User: What is the target, and where does the binder sit?

Reply: It is a Por secretion system C-terminal sorting domain-containing protein from an unclassified Fibrobacter, possibly just one domain. The binder's three helices cover a patch of strands and loops. All structures and outcomes here are model predictions, untested by experiment.

User: These are the sequences.

Target: MAPVLYVGYYDNSRSVGGEAMDGGYTLTKVNIDIVNLECNFDLTVGYPQFVQIEILNESGKRMLTVAARELAGEKKTNFKFKAKAFPTGKYTLKIIGEAFTAEQKFFILN

Starting binder: MRRLVRRLRRLAILFVTYQHRLARSRSRRNRRRYIRILDNLMTEIMLTLIRIRRAARSEQEFINVVRGFNALAEETDRELSQ

Predicted structure:
């Protein structure tokens, strides 16, 4: 069994119209659950909104859609995905909200 | 093995340090530079872990090194968040 490892950083340089200055979201670093071989993270959005969550490879190709759904505001949601089939390499967790885009880079060692 | 783990620990601290610098930066030029540095550090961490995996006596020894790396990164993040 090869461990899956990731270390992330993110860039939240985009926000809606300059009015969402207090952020309105919190995103934790991608982490691995070694027992279940799952990557996970938590997201909280400031108000009810649709979000799309994707994993992209280094070329920008979508490897996986983690979720595409409405989230309740001010409520922490845990998201999980399996990276067992991902080749060793760098990846991007991309989150597209109605008024924000967040990215977090990480790597998988398989 | 000890030299590789020491290098890994140093890389963990540097990575988190630049994460915090990026999070605080408002300059487009500085943000680009920090992103490049973080990308390079990520590559160095990956390469160091590959070398450690090859040198490890067991999968458990490698997993323990990975756990230590993650714990140090989390500790560093907490220290810098104060």
């Amino acid at each position: 069994m090869a461990p899956v490892l990731y270390v992330g950083y993110y860039d939240n340089s985009r926000s809606v119209g300059g009015e969402a200055m207090d952020g309105g979201y919190t995103l934790t670093k991608v982490n691995i659950d070694i027992v279940n071989l799952e990557c996970n993270f938590d997201l909280t959005v400031g108000y009810p909104q649709f979000v799309q969550i994707e994993i992209l490879n280094e070329s920008g190709k979508r490897m996986l859609t983690v979720a595409a759904r409405e989230l309740a505001g001010e409520k922490k949601t845990n998201f999980k995905f399996k990276a067992k089939a991902f080749p060793t390499g760098k990846y991007t967790l991309k989150i597209i909200g109605e008024a924000f885009t967040a990215e977090q880079k990480f790597f998988i060692l398989n | 093995m000890r030299r590789l783990v020491r290098r890994l620990r140093r890389l963990a601290i540097l990575f988190v340090t630049y994460q915090h610098r990026l999070a605080r930066s408002r300059s487009r030029r500085n943000r680009r530079r920090y992103i490049r540095i973080l990308d390079n550090l990520m590559t160095e961490i990956m390469l160091t872990l590959i070398r450690i995996r090859r040198a490890a006596r067991s999968e458990q020894e490698f997993i323990n090194v990975v756990r230590g790396f993650n714990a140090l990164a989390e500790e560093t993040d907490r220290e810098l968040s104060q």

Each trial modifies the template, the best design so far. The first is I35M+E59D. Binder Ile35 grazes target Tyr9 and Asp11, and Glu59 rests on target Met1. Does it help or hurt?

Reply: Neither, by prediction. Met35 makes no steady contact and Asp59 still reaches target Met1, so little seems to depend on either replacement.

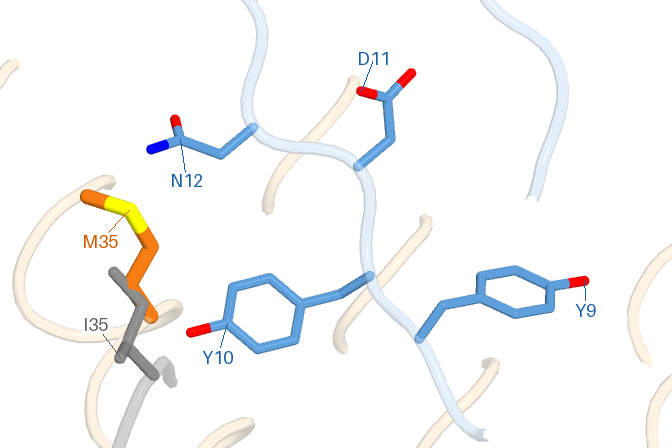
I35M near target Tyr9 and Asp11, with the old side chain gray, the new one orange and target residues blue. Only one of the repeated predictions is pictured each time, with dashes for its possible hydrogen bonds; the discussion ignores those that don't recur across predictions.

User: Binder Arg31 forms a salt bridge with target Asp11, and Leu38 lies against target Tyr9. Is binding enhanced by R31Q+L38Y?

Reply: No, it is predicted to diminish. Gln31 gives up the bridge, while Tyr38 gains no new partner. Either could be responsible.

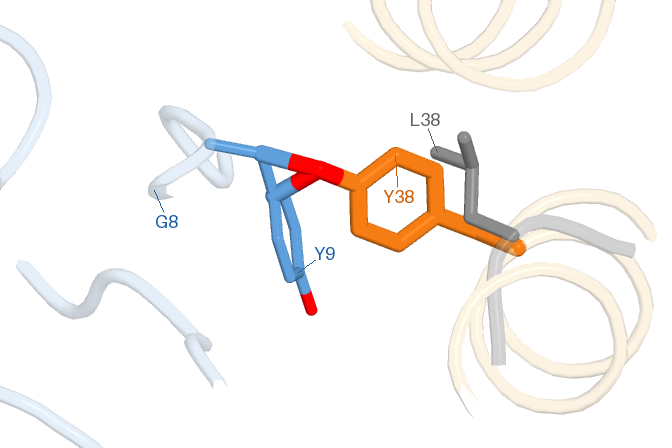
L38Y near target Gly8 and Tyr9.

User: Binder Gln19 hydrogen-bonds to the target's Gly8 backbone and touches its Tyr9. Is Q19I+I35N likely to be harmful?

Reply: No, likely neutral. Ile19 cannot make that bond and only brushes target Gly8, while Asn35 settles against target Tyr9. The bond may be dispensable, or its loss offset.

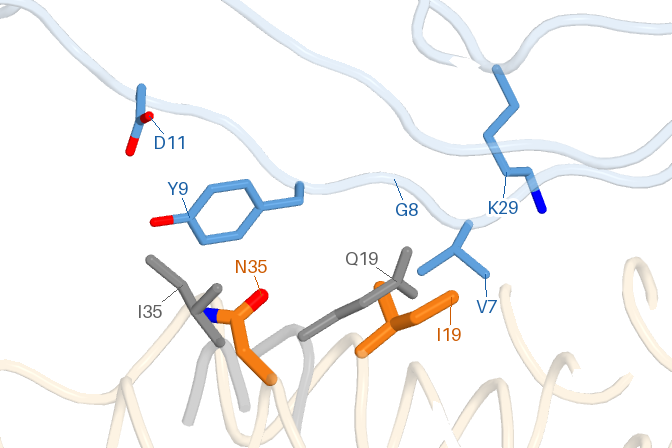
Q19I+I35N near target Gly8, Tyr9 and Asp11.

User: Binder Leu49 contacts target Leu5 and Phe107, and Phe62 meets target Pro3. Would L49V+F62Y leave binding unaffected?

Reply: No, predicted binding drops. Tyr62 keeps its contact, but Val49 trades target Phe107 for Leu109. The shorter side chain may fill this hydrophobic patch less well.

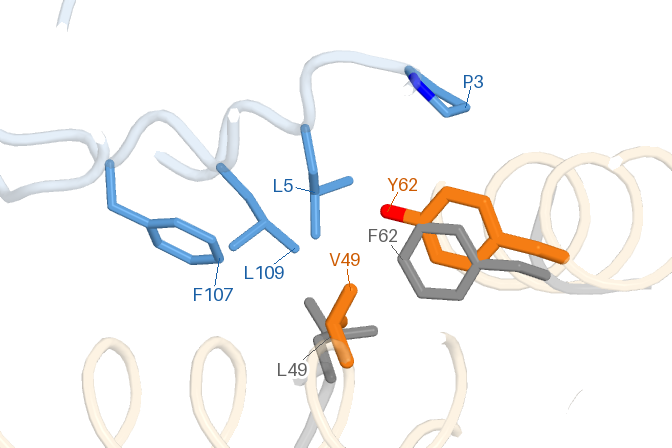
L49V+F62Y near target Pro3, Leu5, Phe107 and Leu109.

User: True or false: R31H+L38W, at the positions facing target Asp11 and Tyr9, weakens binding.

Reply: False; predicted binding barely shifts. His31 hydrogen-bonds to target Tyr10, and the broad Trp38 ring spans target Gly8, Tyr9, Tyr10 and Lys105. These gains may offset losing the salt bridge and binder Gln19's hydrogen bond.

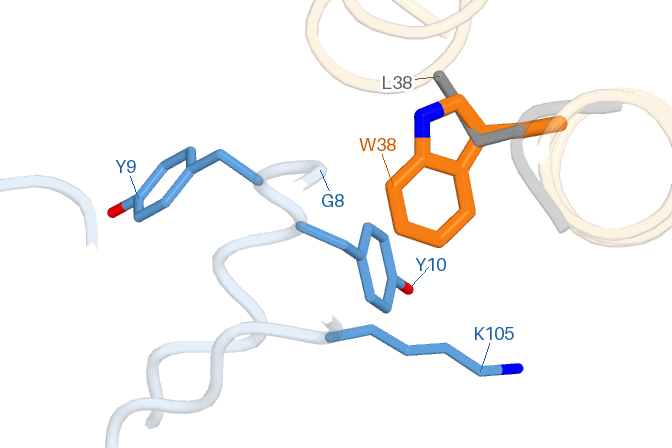
L38W near target Gly8, Tyr9, Tyr10 and Lys105.

User: Binder Thr43 hydrogen-bonds to target Lys90, and Leu49 sits on target Leu5 and Phe107. Does T43M+L49I help or hurt?

Reply: It hurts badly in the prediction. Neither new residue holds a steady contact, and binder Asp39 loses its backbone hydrogen bond with target Lys90. Methionine lacks threonine's hydroxyl, and isoleucine branches closer to the backbone than leucine; both may matter.

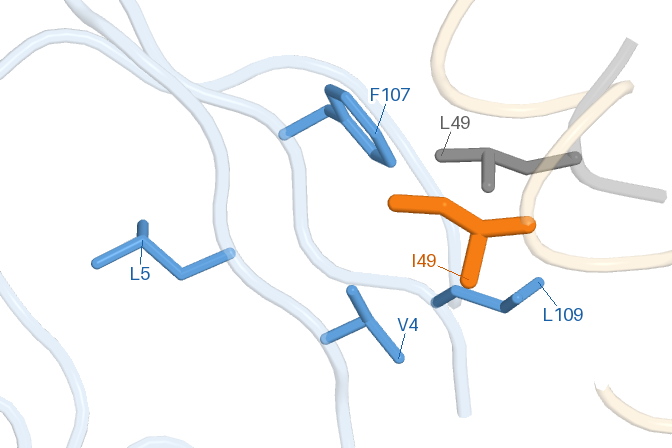
L49I near target Leu5, Phe107 and Leu109.

User: Binder Leu22 skims target Tyr9 and Tyr10, and Arg31 pairs with target Asp11. Is binding enhanced by L22H+R31L?

Reply: No, modelled binding is essentially unaltered. His22 stays peripheral and Leu31 has no lasting contact, suggesting the salt bridge is expendable.

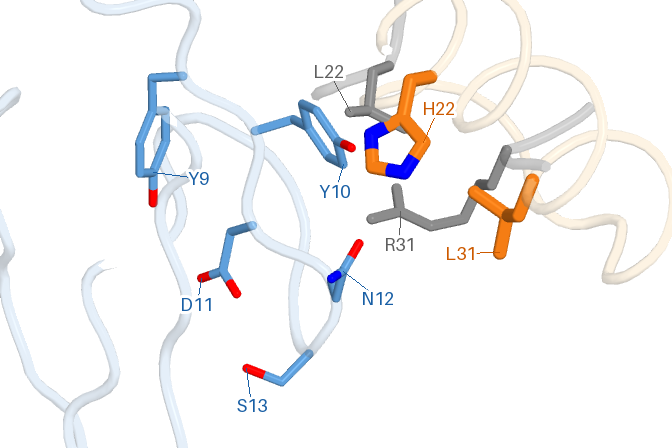
L22H+R31L near target Tyr9, Tyr10 and Asp11.

User: Binder Arg28 has no steady target contact, while Arg53 leans on target Leu109. Is R28S+R53M likely to be harmful?

Reply: No, likely beneficial, and it becomes the template. Neither new residue touches the target steadily, but binder Leu49, Val66 and Phe69 gain target Leu109, Ile34 and Leu5, respectively. Removing the arginines may let the hydrophobic face settle, though their separate effects are unknown.

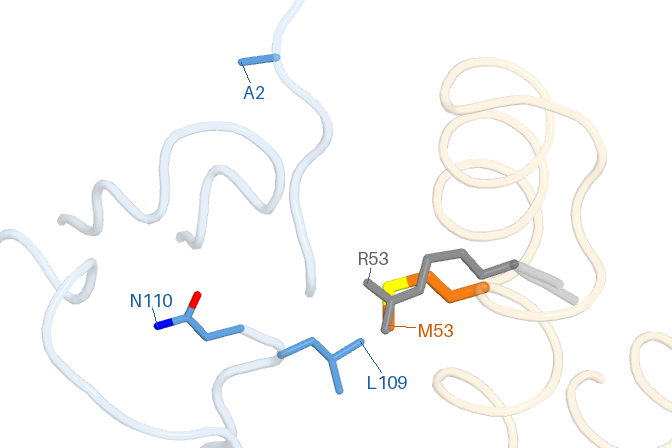
R53M near target Leu109 and Asn110.

User: Binder Leu22 and Glu59 now just brush target Tyr10 and Val35, respectively. Would L22M+E59Q leave binding unaffected?

Reply: Yes, essentially unaffected in the model. Both remain marginal, and a new salt bridge from binder Asp39 to target Lys105 brings no evident gain.

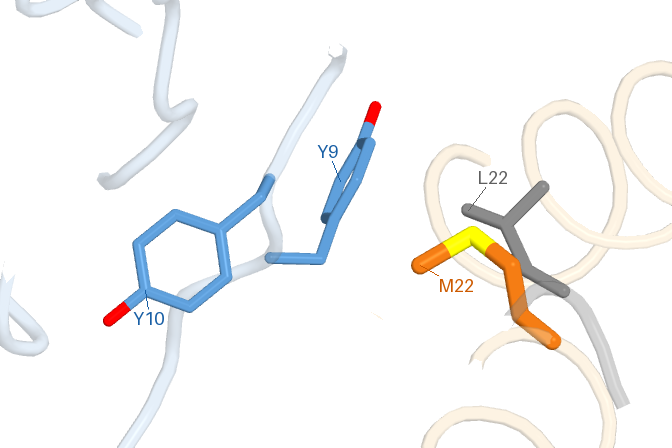
L22M near target Tyr9 and Tyr10.

User: Binder Asp39 holds target Lys90 through a salt bridge and a backbone hydrogen bond; Glu74 grazes target Tyr6. True or false: D39E+E74G weakens binding.

Reply: True, predicted binding becomes far weaker and the binder shifts. Glu39 abandons target Lys90 for Tyr9, and Gly74 makes no steady contact. The longer acid may misplace its charge, and glycine may loosen the third helix.

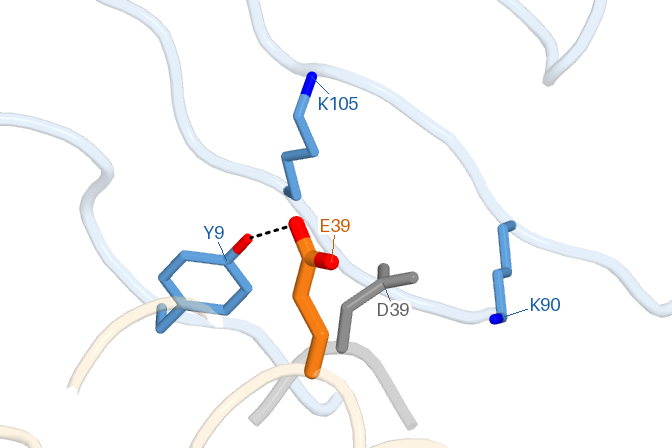
D39E near target Tyr9, Lys90 and Lys105.

User: Binder Thr43 bonds to target Lys90, and Ile63 touches target Pro3. Does T43Y+I63V help or hurt?

Reply: It is predicted to hurt. Val63 keeps its contact, but Tyr43, like methionine earlier, loses the hydrogen bond. A small polar side chain probably fits better here.

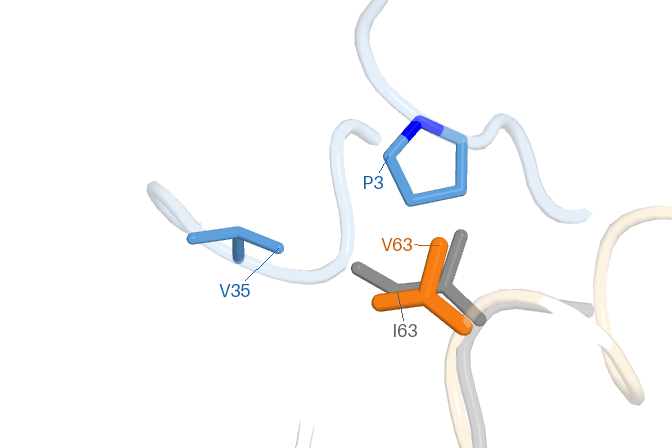
I63V near target Pro3 and Val35.

User: Binder Gln19 contacts the target's Gly8 backbone and Tyr9, while Arg67 hardly reaches target Met1. Is binding enhanced by Q19E+R67N?

Reply: Yes, predicted binding is enhanced, making this the template. Glu19 forms a salt bridge with target Lys29, Asn67 brushes target Pro3, and binder Ala23 gains target Val16. The charge pair is a plausible cause, though no variant isolates it.

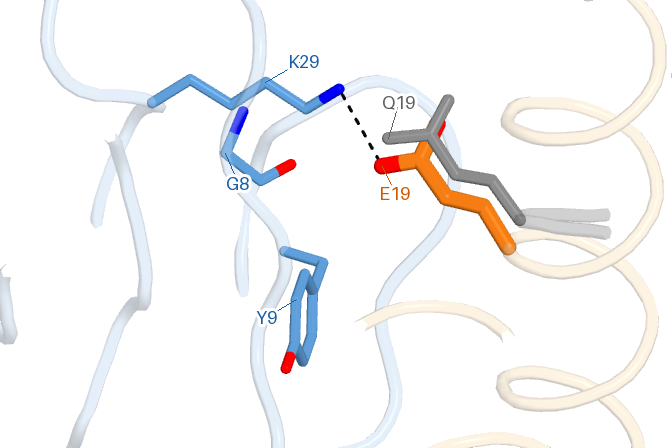
Q19E near target Gly8, Tyr9 and Lys29.

User: Binder Leu49 now spans target Leu5, Phe107 and Leu109, and Phe69 covers target Leu5 and Val7. Is L49I+F69G likely to be harmful?

Reply: Yes, likely very harmful. Both positions lose target Leu5, Gly69 retains no steady contact, and the binder moves. Deleting the ring probably leaves a hydrophobic gap that isoleucine cannot fill.

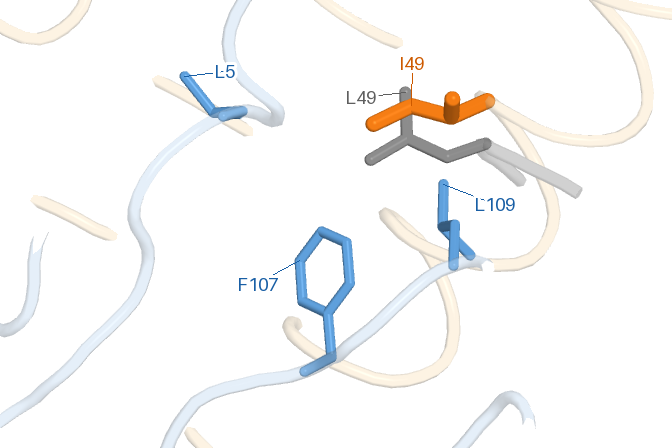
L49I near target Leu5, Phe107 and Leu109.

User: Binder Ile35 rests on target Asp11, and Leu49 on that same hydrophobic patch. Would I35V+L49H leave binding unaffected?

Reply: No, predicted binding drops sharply and the binder is displaced. Val35 loses its contact and His49 keeps only target Leu109. Position 35 tolerates earlier replacements, so the polar ring is the likelier cause.

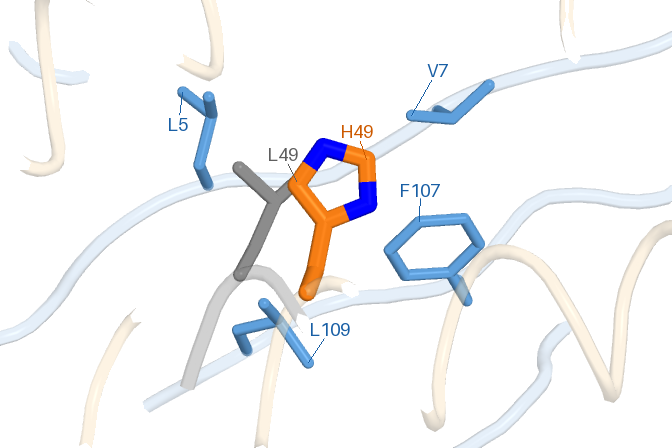
L49H near target Leu5, Val7, Phe107 and Leu109.

User: Binder Ala23 nestles against target Ser15 and Val16. True or false: A23L+L49V, which also alters the hydrophobic patch contact, weakens binding.

Reply: True, it becomes much weaker in the model. Leu23 loses both partners, and Val49 reaches only target Leu109. Leucine may be too bulky beside the loop, and valine too short for the patch.

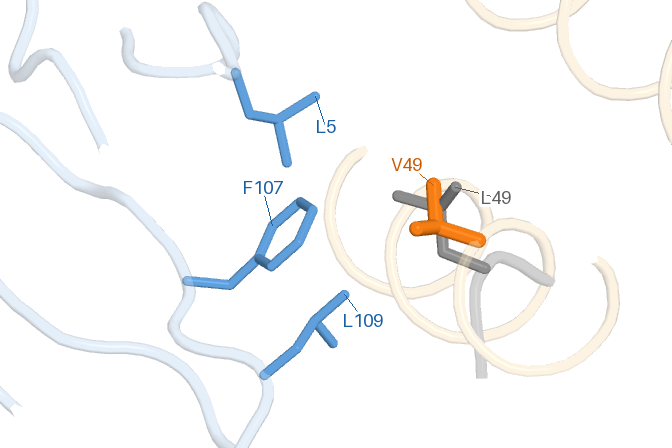
L49V near target Leu5, Phe107 and Leu109.

User: Binder His20 touches target Val16. Does H20L+L49Q, again replacing the leucine on the patch, help or hurt?

Reply: It is predicted to hurt greatly. Leu20 loses its contact, Gln49 keeps target Leu5 and Phe107 but not Leu109, and the binder shifts. Burying a polar amide among hydrophobic residues is probably costly.

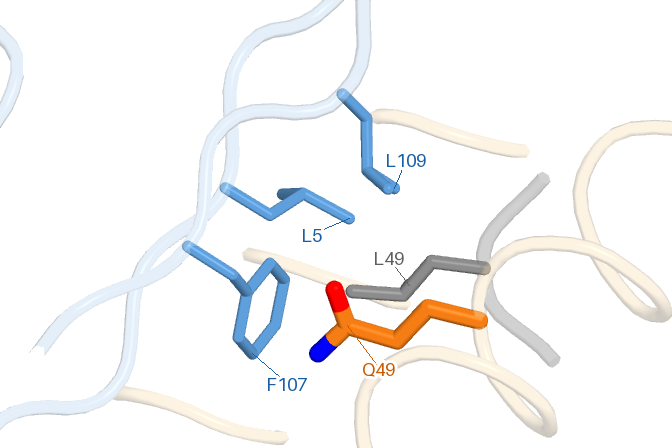
L49Q near target Leu5, Phe107 and Leu109.

User: Binder Asp39 bonds to target Tyr9 and Lys90, and Met46 lies across target Gly89, Lys90 and Phe107. Is binding enhanced by D39N+M46I?

Reply: No, predicted binding is greatly diminished. The binder cannot be placed reliably, so contacts offer no explanation. Losing aspartate's charge or methionine's flexible reach could each contribute.

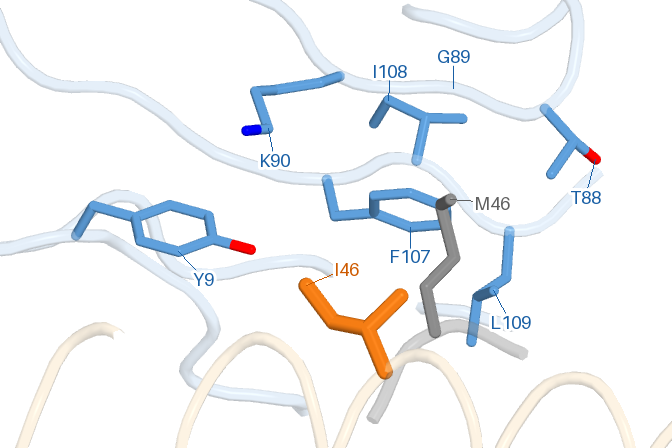
M46I near target Gly89, Lys90 and Phe107.

User: Which design is best overall?

Reply: The one carrying Q19E+R28S+R53M+R67N. It is predicted to bind far better than the start, with a confidently modelled interface.

Final binder: MRRLVRRLRRLAILFVTYEHRLARSRSSRNRRRYIRILDNLMTEIMLTLIRIMRAARSEQEFINVVNGFNALAEETDRELSQ

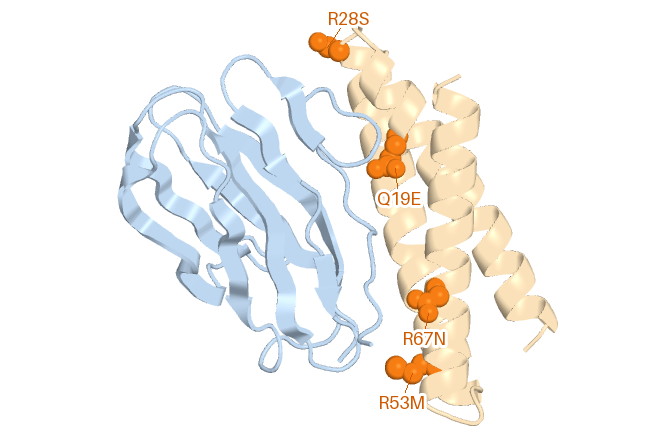
The final complex, with the target pale blue, the binder pale orange and side chains differing from the start as orange spheres.

User: What does this target want from a binder?

Reply: The predictions favor a hydrophobic face with well-placed polar partners. Binder Phe15, Leu38, Met42, Ile45, Met46, Leu49, Ile50 and Phe69 cover the surface around target Leu5, Val7, Tyr9, Phe107 and Leu109. Leucine looks best at 49: every variant with valine, isoleucine, histidine or glutamine there fares worse, although each carries a second replacement.

The predictions also favor binder Asp39 and Thr43 against target Lys90, an acid at 19 facing target Lys29, and small Ala23 beside target Ser15 and Val16. Binder positions 22, 31, 35 and 59 appear more tolerant, and the arginines at 28, 53 and 67 seem unnecessary. The changes to avoid, on these predictions, are lengthening or neutralizing Asp39, adding bulk at 23 or 43, putting glycine at 69, and placing shorter, beta-branched or polar side chains at 49.